The starting design is a 66-residue minibinder that lays two helices, joined by a loop, against an arthropod palmitoyl-protein hydrolase. All the structures and binding outcomes here come from computation, not measurement.

Target sequence: MSLIPPVIIPAAVKHTATIFFLHGLGDTGHGWASDLADIKPPHAKLICPTAPEAPVTINMGFEMPSWFDIRSLDKNDGNEDEQGVKNASQDIVKMIDDEIKAGIPADRILLGGFSQGAALSLYTGLTGPHSLAGLVILSGYLPVRKTISWDKINKPPVLQCHGDADTVVHYEVGVGTSKMLQELGKLPNFTFKTYENLQHSSSPREMRDVQNFIKEKLP

Starting binder: DLEEMMEEQKEFMKEVFKLYKEFFENFDINDKEDREMQRFFRNIIEELQQIMRFFYLLLLEEEKKQ

Co-folded model of the target and the binder:
């Protein structure tokens, strides 16, 4: 667990939904809090946790907030931190469990993230114990894909967004992820949106699309 | 030399992270300037990581030649 507390933005009216948003590698829960606060519905609480600081292999062992280690720049060489992904996912599930214990049912909880946080969100939403209201996957990928038992996944609504100029999580990795979700996941409510000329970042159009998805899934 | 440049990048990254941690200790999500600065830190941390990864790739190539 991180020593940095999560950034929490309470519901402005009666709390009937909760949104979790997971930051990318090296960031904190502060990194996306204002963007998500600007678009969340008033009945939704926003929780932006911070990952523990840990050495990151591809960053020369530099310690920074990291959900799991990134051991290779080649997403296809199978050199992934499987145990780190599983452990981080359990931490997210514990936070979700706390919201459920506080009275917010799983189908009123949305999980999203950017980059590494998007990867963890996707893994957690598909393989975890809860059928969530939806997943928001910004510039992400499916981590540790060989560990996925596709016949046993949850099938939540998913919005996957990716810039076609992204060279950090290459656009083709995003396309490959979308194909696995469609063909192997057989998700009944899956949207993949491409943003022309968007790099490893966000845009106002992307954030409007995310807002619309959230409004639709957390009425 | 490559190793020296990489250590300088690590030291610079430490300073940036120190500033970011100090910044968010007083972060006010309702303050327009704080929100802009938070987005600035998010972006610069990402750019610095790309620089570190570029050097990491050069290091791996040098090790393969050795």
């Amino acid at each position: 667990m991180s020593l940095i507390p999560p950034v929490i933005i309470p519901a402005a009216v009666k709390h009937t939904a909760t949104i979790f948003f997971l930051h990318g590698l090296g960031d904190t829960g502060h990194g996306w809090a204002s963007d998500l606060a600007d678009i969340k519905p008033p009945h939704a609480k926003l929780i932006c946790p911070t990952a523990p600081e840990a050495p990151v292999t591809i960053n020369m062992g530099f310690e920074m907030p990291s959900w799991f280690d990134i051991r290779s720049l080649d997403k296809n060489d199978g050199n992934e931190d499987e145990q780190g992904v599983k452990n981080a996912s359990q931490d997210i599930v514990k936070m979700i469990d706390d919201e459920i214990k506080a009275g917010i049912p799983a189908d009123r909880i949305l999980l999203g993230g950017f980059s590494q946080g998007a990867a963890l969100s996707l893994y957690t939403g598909l393989t975890g114990p809860h059928s969530l209201a939806g997943l928001v996957i910004l510039s992400g990928y499916l981590p540790v894909r060989k560990t996925i038992s596709w016949d046993k996944i949850n099938k939540p609504p998913v919005l996957q967004c990716h810039g076609d100029a992204d060279t950090v999580v290459h656009y083709e990795v995003g396309v490959g992820t979308s194909k696995m979700l469609q063909e192997l996941g057989k998700l009944p409510n899956f949207t993949f949106k491409t943003y022309e000329n968007l790099q490893h970042s966000s845009s106002p159009r992307e954030m409007r699309d995310v807002q619309n998805f959230i409004k639709e899934k957390l009425p | 030399d490559l190793e020296e440049m990489m250590e300088e990048q690590k030291e610079f990254m430490k300073e940036v992270f120190k500033l970011y941690k100090e910044f968010f200790e007083n972060f006010d999500i309702n303050d327009k300037e704080d929100r802009e600065m938070q987005r600035f830190f998010r972006n610069i941390i990402e750019e610095l990581q790309q620089i570190m990864r570029f050097f990491y790739l050069l290091l791996l190539e040098e090790e393969k030649k050795q």

On the binder's first helix, Met6, Lys10, Met13, Lys14 and Phe17 gather around target Met60 and Phe62, while Tyr20 and Phe24 reach target Thr28 and His30. The second helix runs from the target's acidic Asp35 and Asp38 to its nonpolar Ile58 and Leu73. Every replacement below is made in the binder.

What is the likely effect of Y20V+R39Q? A loss in binding is predicted. Binder Tyr20 hydrogen-bonds to target Asp27 and Thr28, whereas valine, short and without a hydroxyl, keeps no lasting contact. Binder Arg39 trades its salt bridges with target Asp35 and Asp38 for a hydrogen bond to Asp35. Either loss could be responsible, and the starting design stays in place.

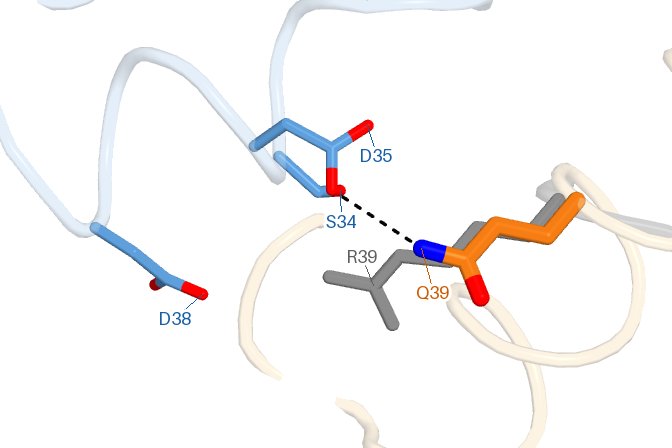
R39Q beside target Ser34, Asp35 and Asp38, with the old side chain in gray, the new one in orange and target residues in blue. In every panel, a dashed line is a polar contact in that particular model; the text counts only contacts that most of the models share.

Where does K21R+M52Y land relative to the best design so far? On par in predicted binding, so it is set aside. Arginine at 21 preserves the positive charge and the salt bridge to target Glu53. Tyrosine at 52 still rests against target Asn59 and Met60, though it gives up methionine's contact with Phe62, and binder Lys10 lets go of Met60.

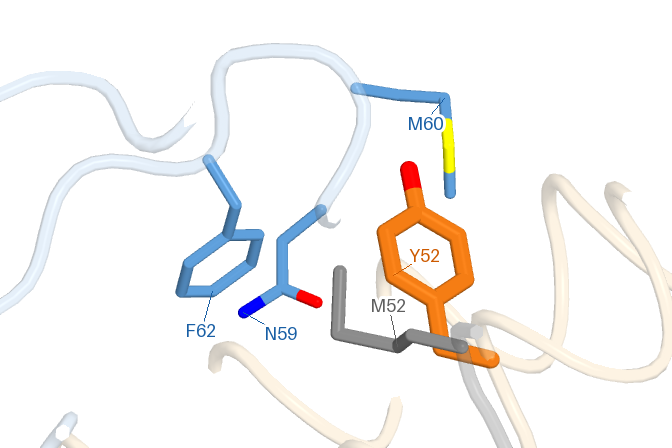
M52Y with target Asn59, Met60 and Phe62.

After M13T+R35I, how well does the binder bind? It is expected to bind about as well as before, and neither replacement is kept. Threonine at 13 still meets target Phe62. Isoleucine at 35 retains contact with target Ser34 but cannot form arginine's salt bridge to Asp38, which suggests that this charge pair is dispensable.

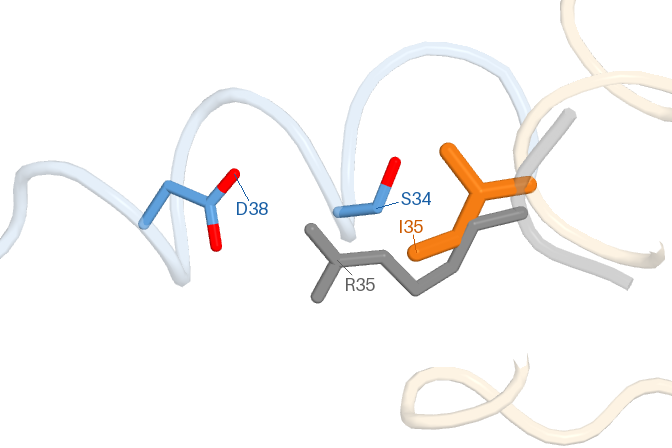
R35I with target Ser34 and Asp38.

Does K10N+F27L make the binder stick better? No, predicted binding stays roughly where it was, and the candidate is dropped. The shorter asparagine at 10 touches target Phe62 but loses lysine's contact with Met60, including a backbone hydrogen bond. In the binder's loop, Leu27 settles against target His30, which phenylalanine only grazed. These changes may offset each other, or both may matter little.

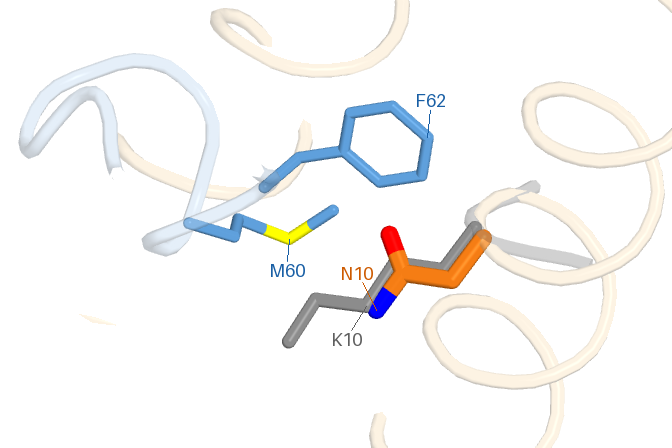
K10N with target Met60 and Phe62.

Does F24L hurt or help? It is predicted to help, and this candidate becomes the best design so far. Phenylalanine touched target Ile4 and His30, while leucine keeps only His30. Elsewhere, binder Arg42 gains contact with target Asp27, and binder Gln38 loses its hydrogen bonds to target His30, Gly31 and Ser34. A smaller nonpolar side chain may let the helices sit more comfortably, though the contacts alone do not explain the gain.

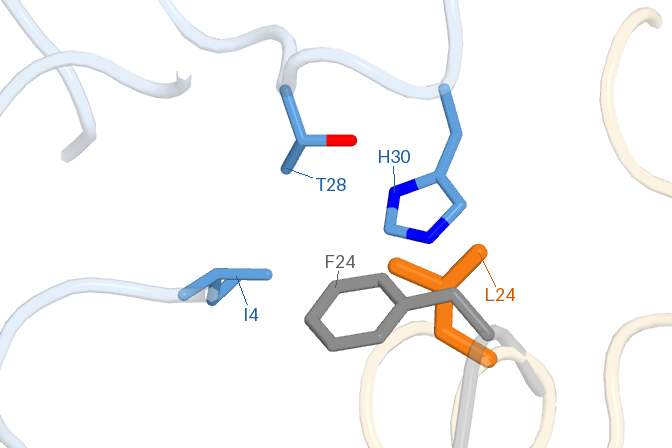
F24L with target Ile4, Thr28 and His30.

Would Q9Y+R42N hurt binding? No, the pair is predicted to be essentially neutral and is not adopted. Binder Gln9 merely brushes target Met60, and tyrosine finds no lasting partner. Asparagine at 42 replaces arginine's salt bridge to target Asp35 and backbone hydrogen bond to Gly31 with a hydrogen bond to Asp27. A neutral polar side chain apparently suffices here.

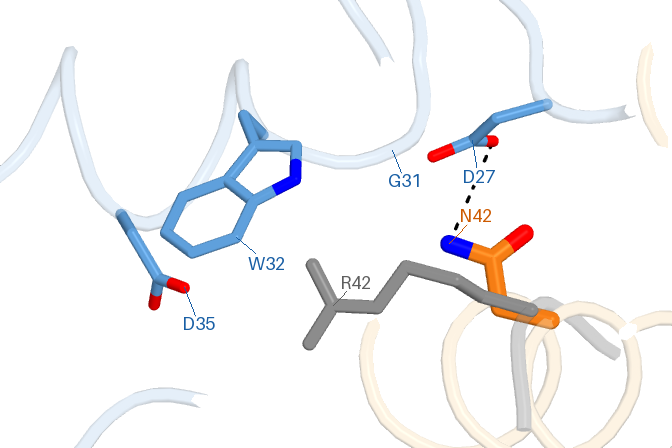
R42N with target Asp27, Gly31, Trp32 and Asp35.

What is the likely effect of K10R+R53K+Y56F? Predicted binding drops, so all three are left behind. Arginine at 10 keeps the hydrogen bond to target Met60's backbone but no longer lies against Met60 and Phe62. Lysine at 53 still touches target Ile58 and Leu73 but loses the hydrogen bond to Asn59. Phenylalanine at 56 keeps target Thr57 and Ile58 and adds Met60. The losses at 10 and 53 are plausible causes, though neither is isolated.

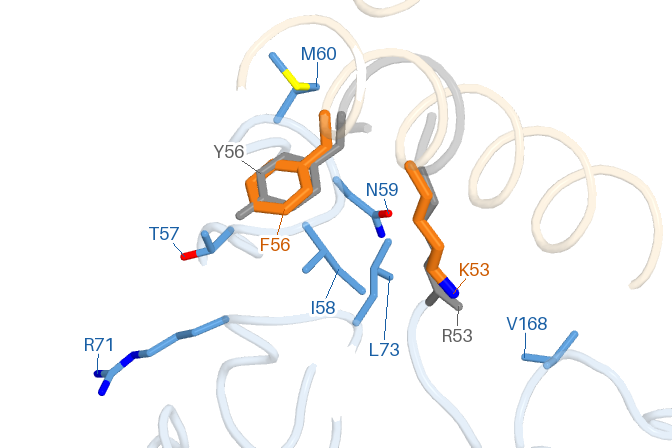
Y56F and R53K with target residues including Thr57, Ile58, Asn59, Met60 and Leu73.

Where does Q9Y alone land against the best design so far? Level with it in predicted binding, so Gln9 stays. Tyrosine again gives up a glancing touch on target Met60 and gains nothing. Position 9 seems too peripheral for an aromatic ring to be useful.

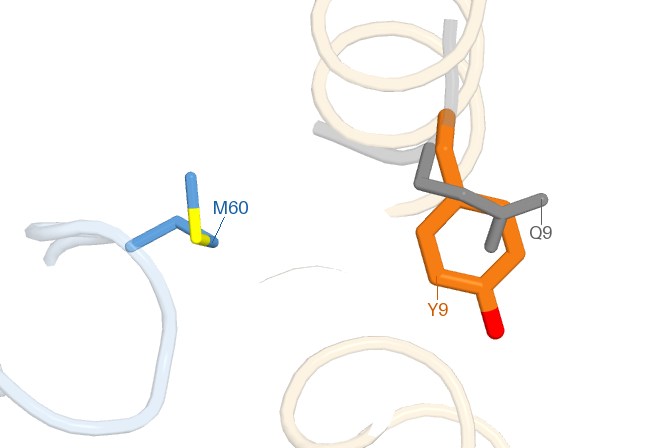
Q9Y with target Met60.

After Q38N+L57K, how well does the binder bind? It is expected to bind better than before, and both replacements are carried forward. The shorter asparagine at 38 draws back from target His30 and Gly31. Lysine at 57 touches target Leu73 as leucine did, presumably through its hydrocarbon stem. Binder Tyr20 now leans on target Thr28, and binder Arg42 gains a salt bridge to target Asp27, although its hydrogen bond to Gly31 and binder Arg39's bridge to Asp35 disappear. The gain may reflect this resettling, and neither replacement can take sole credit.

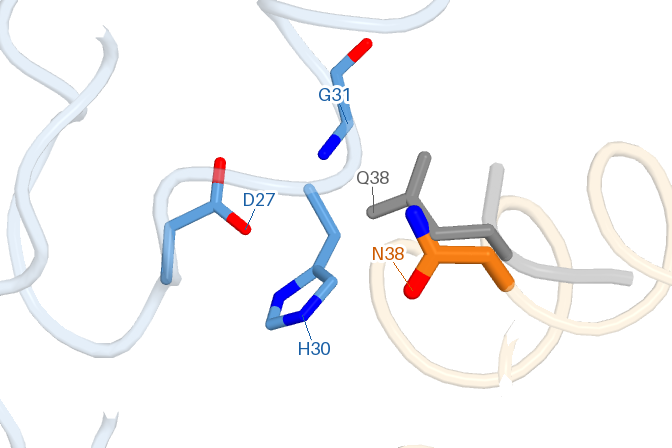
Q38N with target Asp27, His30 and Gly31.

Does M13I+I45H+M52Q make the binder stick better? No, predicted binding is far worse, and the candidate is discarded. Isoleucine at 13 keeps target Phe62, and histidine at 45 adds a hydrogen bond to the backbone of target Gly26. However, glutamine at 52 loses target Met60, as does binder Lys10, and binder Phe17 leaves target Gly26. Lys10 also lost Met60 in the tolerated M52Y candidate, so a likelier cause is placing polar groups at 45 and 52 in a largely nonpolar patch. An effect of the branched Ile13 cannot be excluded.

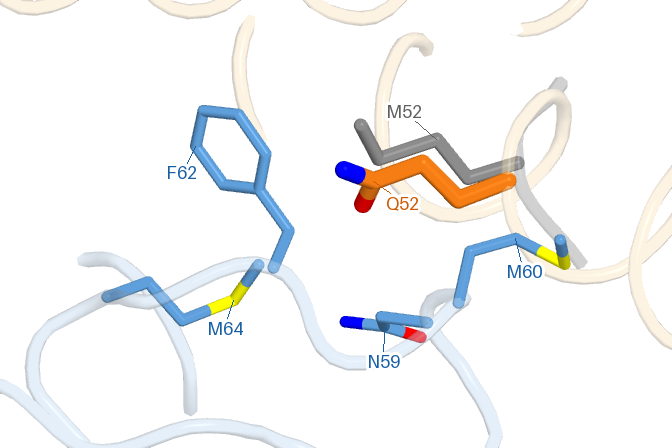
M52Q with target Asn59, Met60, Phe62 and Met64.

Does K10R+L24E hurt or help? It is predicted to hurt, so the best design so far stands. Arginine at 10 again keeps only the backbone hydrogen bond to target Met60. Glutamate at 24 stays against target His30 and adds a hydrogen bond to Thr28, while binder Arg42 loses its bridge to target Asp27. Shedding water from a carboxylate may cost more than the new bond repays, but Arg10 could share the blame.

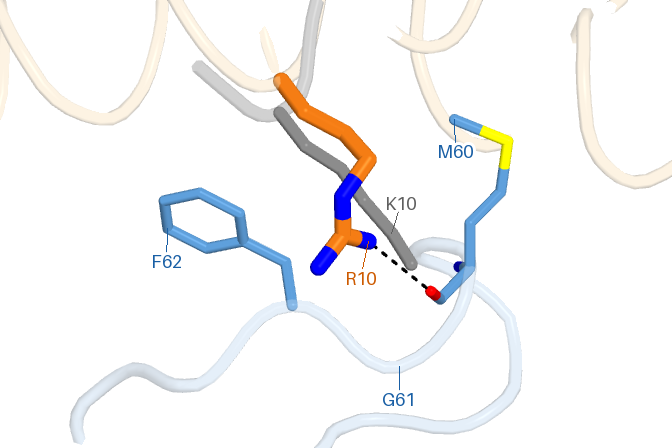
K10R with target Met60, Gly61 and Phe62.

Would K10F+L24Q+R35M hurt binding? Yes, predicted binding suffers, and none is kept. Phenylalanine at 10 spreads over target Met60, Gly61 and Phe62 without lysine's hydrogen bond. Methionine at 35 touches target Ser34 and Asp35 but loses the Asp38 salt bridge. Glutamine at 24 hydrogen-bonds to target Thr28, while binder Tyr20 shifts from Thr28 to Asp27. Both polar replacements at 24 thus appear in poorer candidates, hinting that the position prefers a nonpolar side chain.

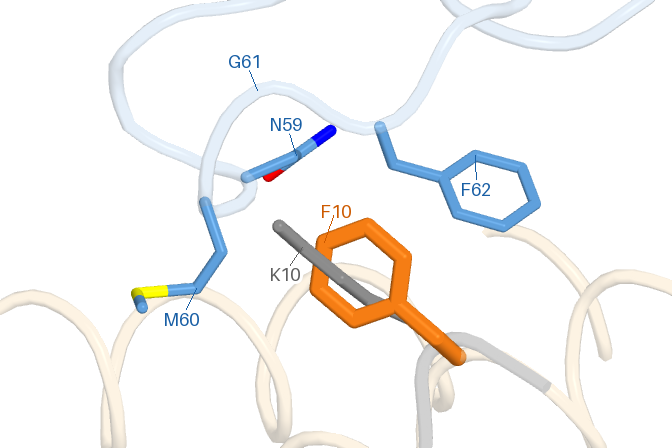
K10F with target Asn59, Met60, Gly61 and Phe62.

What is the likely effect of E46K+R53Q+F55Y? A gain in binding is predicted, making this the best design so far. Binder Glu46 has no lasting contact by this stage, whereas lysine donates a hydrogen bond to the backbone of target His200. Glutamine at 53 preserves arginine's contacts with target Ile58 and Leu73 and its hydrogen bond to Asn59, so a charge seems unnecessary there. Tyrosine at 55, like phenylalanine, only skims target Met60. Binder Arg42 loses its bridge to target Asp35. The new His200 bond is an appealing explanation, but it is not tested alone.

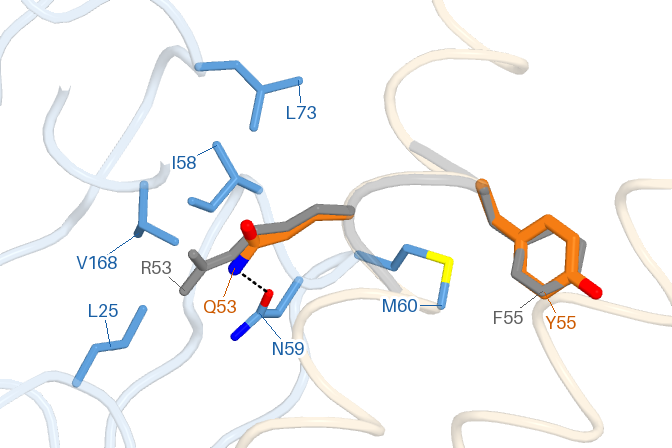
R53Q and F55Y with target residues including Ile58, Asn59, Met60 and Leu73.

Where does L59K+K65R land relative to the best design so far? On par in predicted binding, and it is not taken forward. Neither binder position holds on to the target before or after, which probably explains the indifference.

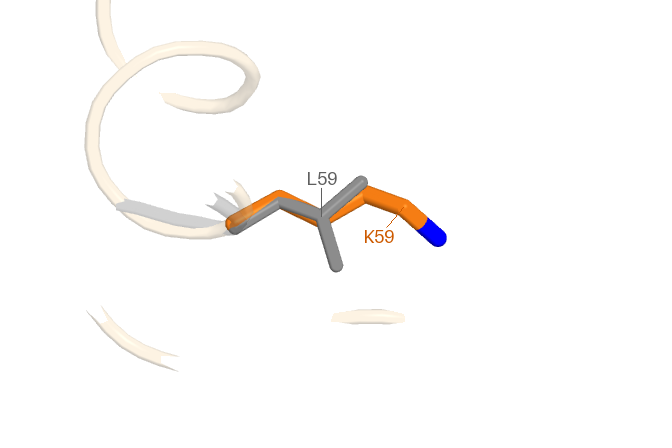
L59K, with no target residue close enough to be drawn.

After K10L, how well does the binder bind? It is expected to bind about as well as before, so Lys10 remains. Leucine lies against target Met60 and Phe62 but cannot hydrogen-bond to the Met60 backbone. Together with the asparagine candidate, this suggests that the bond is optional.

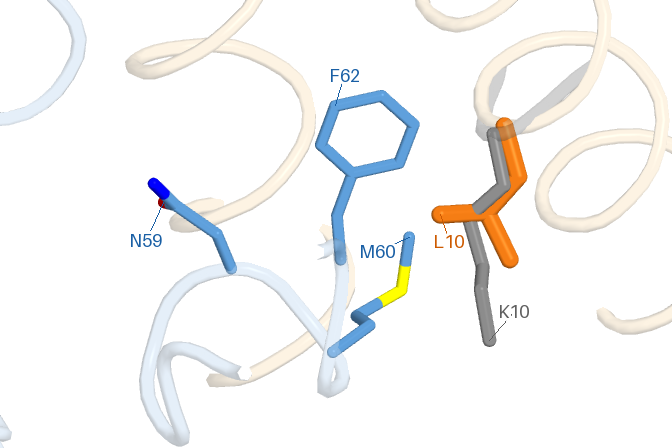
K10L with target Asn59, Met60 and Phe62.

The best design overall carries F24L+Q38N+E46K+R53Q+F55Y+L57K. It is predicted to bind far better than the starting design, with a confidently modelled interface.

Final binder: DLEEMMEEQKEFMKEVFKLYKEFLENFDINDKEDREMNRFFRNIIKELQQIMQFYYKLLLEEEKKQ

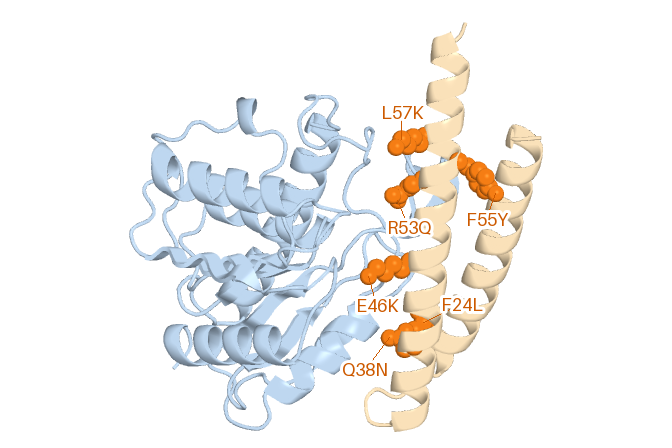
The whole final complex, with the target in pale blue, the binder in pale orange and the side chains that differ from the start as orange spheres.

The predictions favor a largely nonpolar face against target Ile58, Met60, Phe62 and Met64, supplied by binder Met6, Met13, Phe17, Met52, Tyr56 and the stems of Lys10 and Lys14. Lysine or leucine serves at 10, and tyrosine is tolerated at 52. Near target His30 they favor leucine over phenylalanine at 24, with binder Ile29 resting on target Ile9, Ala33 and Ser34. Several of these unchanged positions are supported only by their modelled contacts.

Around that face, the favored design places hydrogen-bonding side chains: binder Tyr20 at target Thr28, Lys46 at the His200 backbone, and Gln49 and Gln53 at Asn59. A positive residue at 21 pairs with target Glu53, the short Asn38 sits beside target His30, and Lys57 covers target Leu73. Salt bridges to target Asp35 and Asp38 look less important.

The choices to avoid, all inferred from combined replacements, are valine at 20 with glutamine at 39, polar side chains at 24, arginine or phenylalanine at 10, lysine at 53, and especially histidine at 45 with glutamine at 52 and isoleucine at 13. On this target, the predictions do not favor an extra hydrogen bond when it comes at the expense of a nonpolar side chain.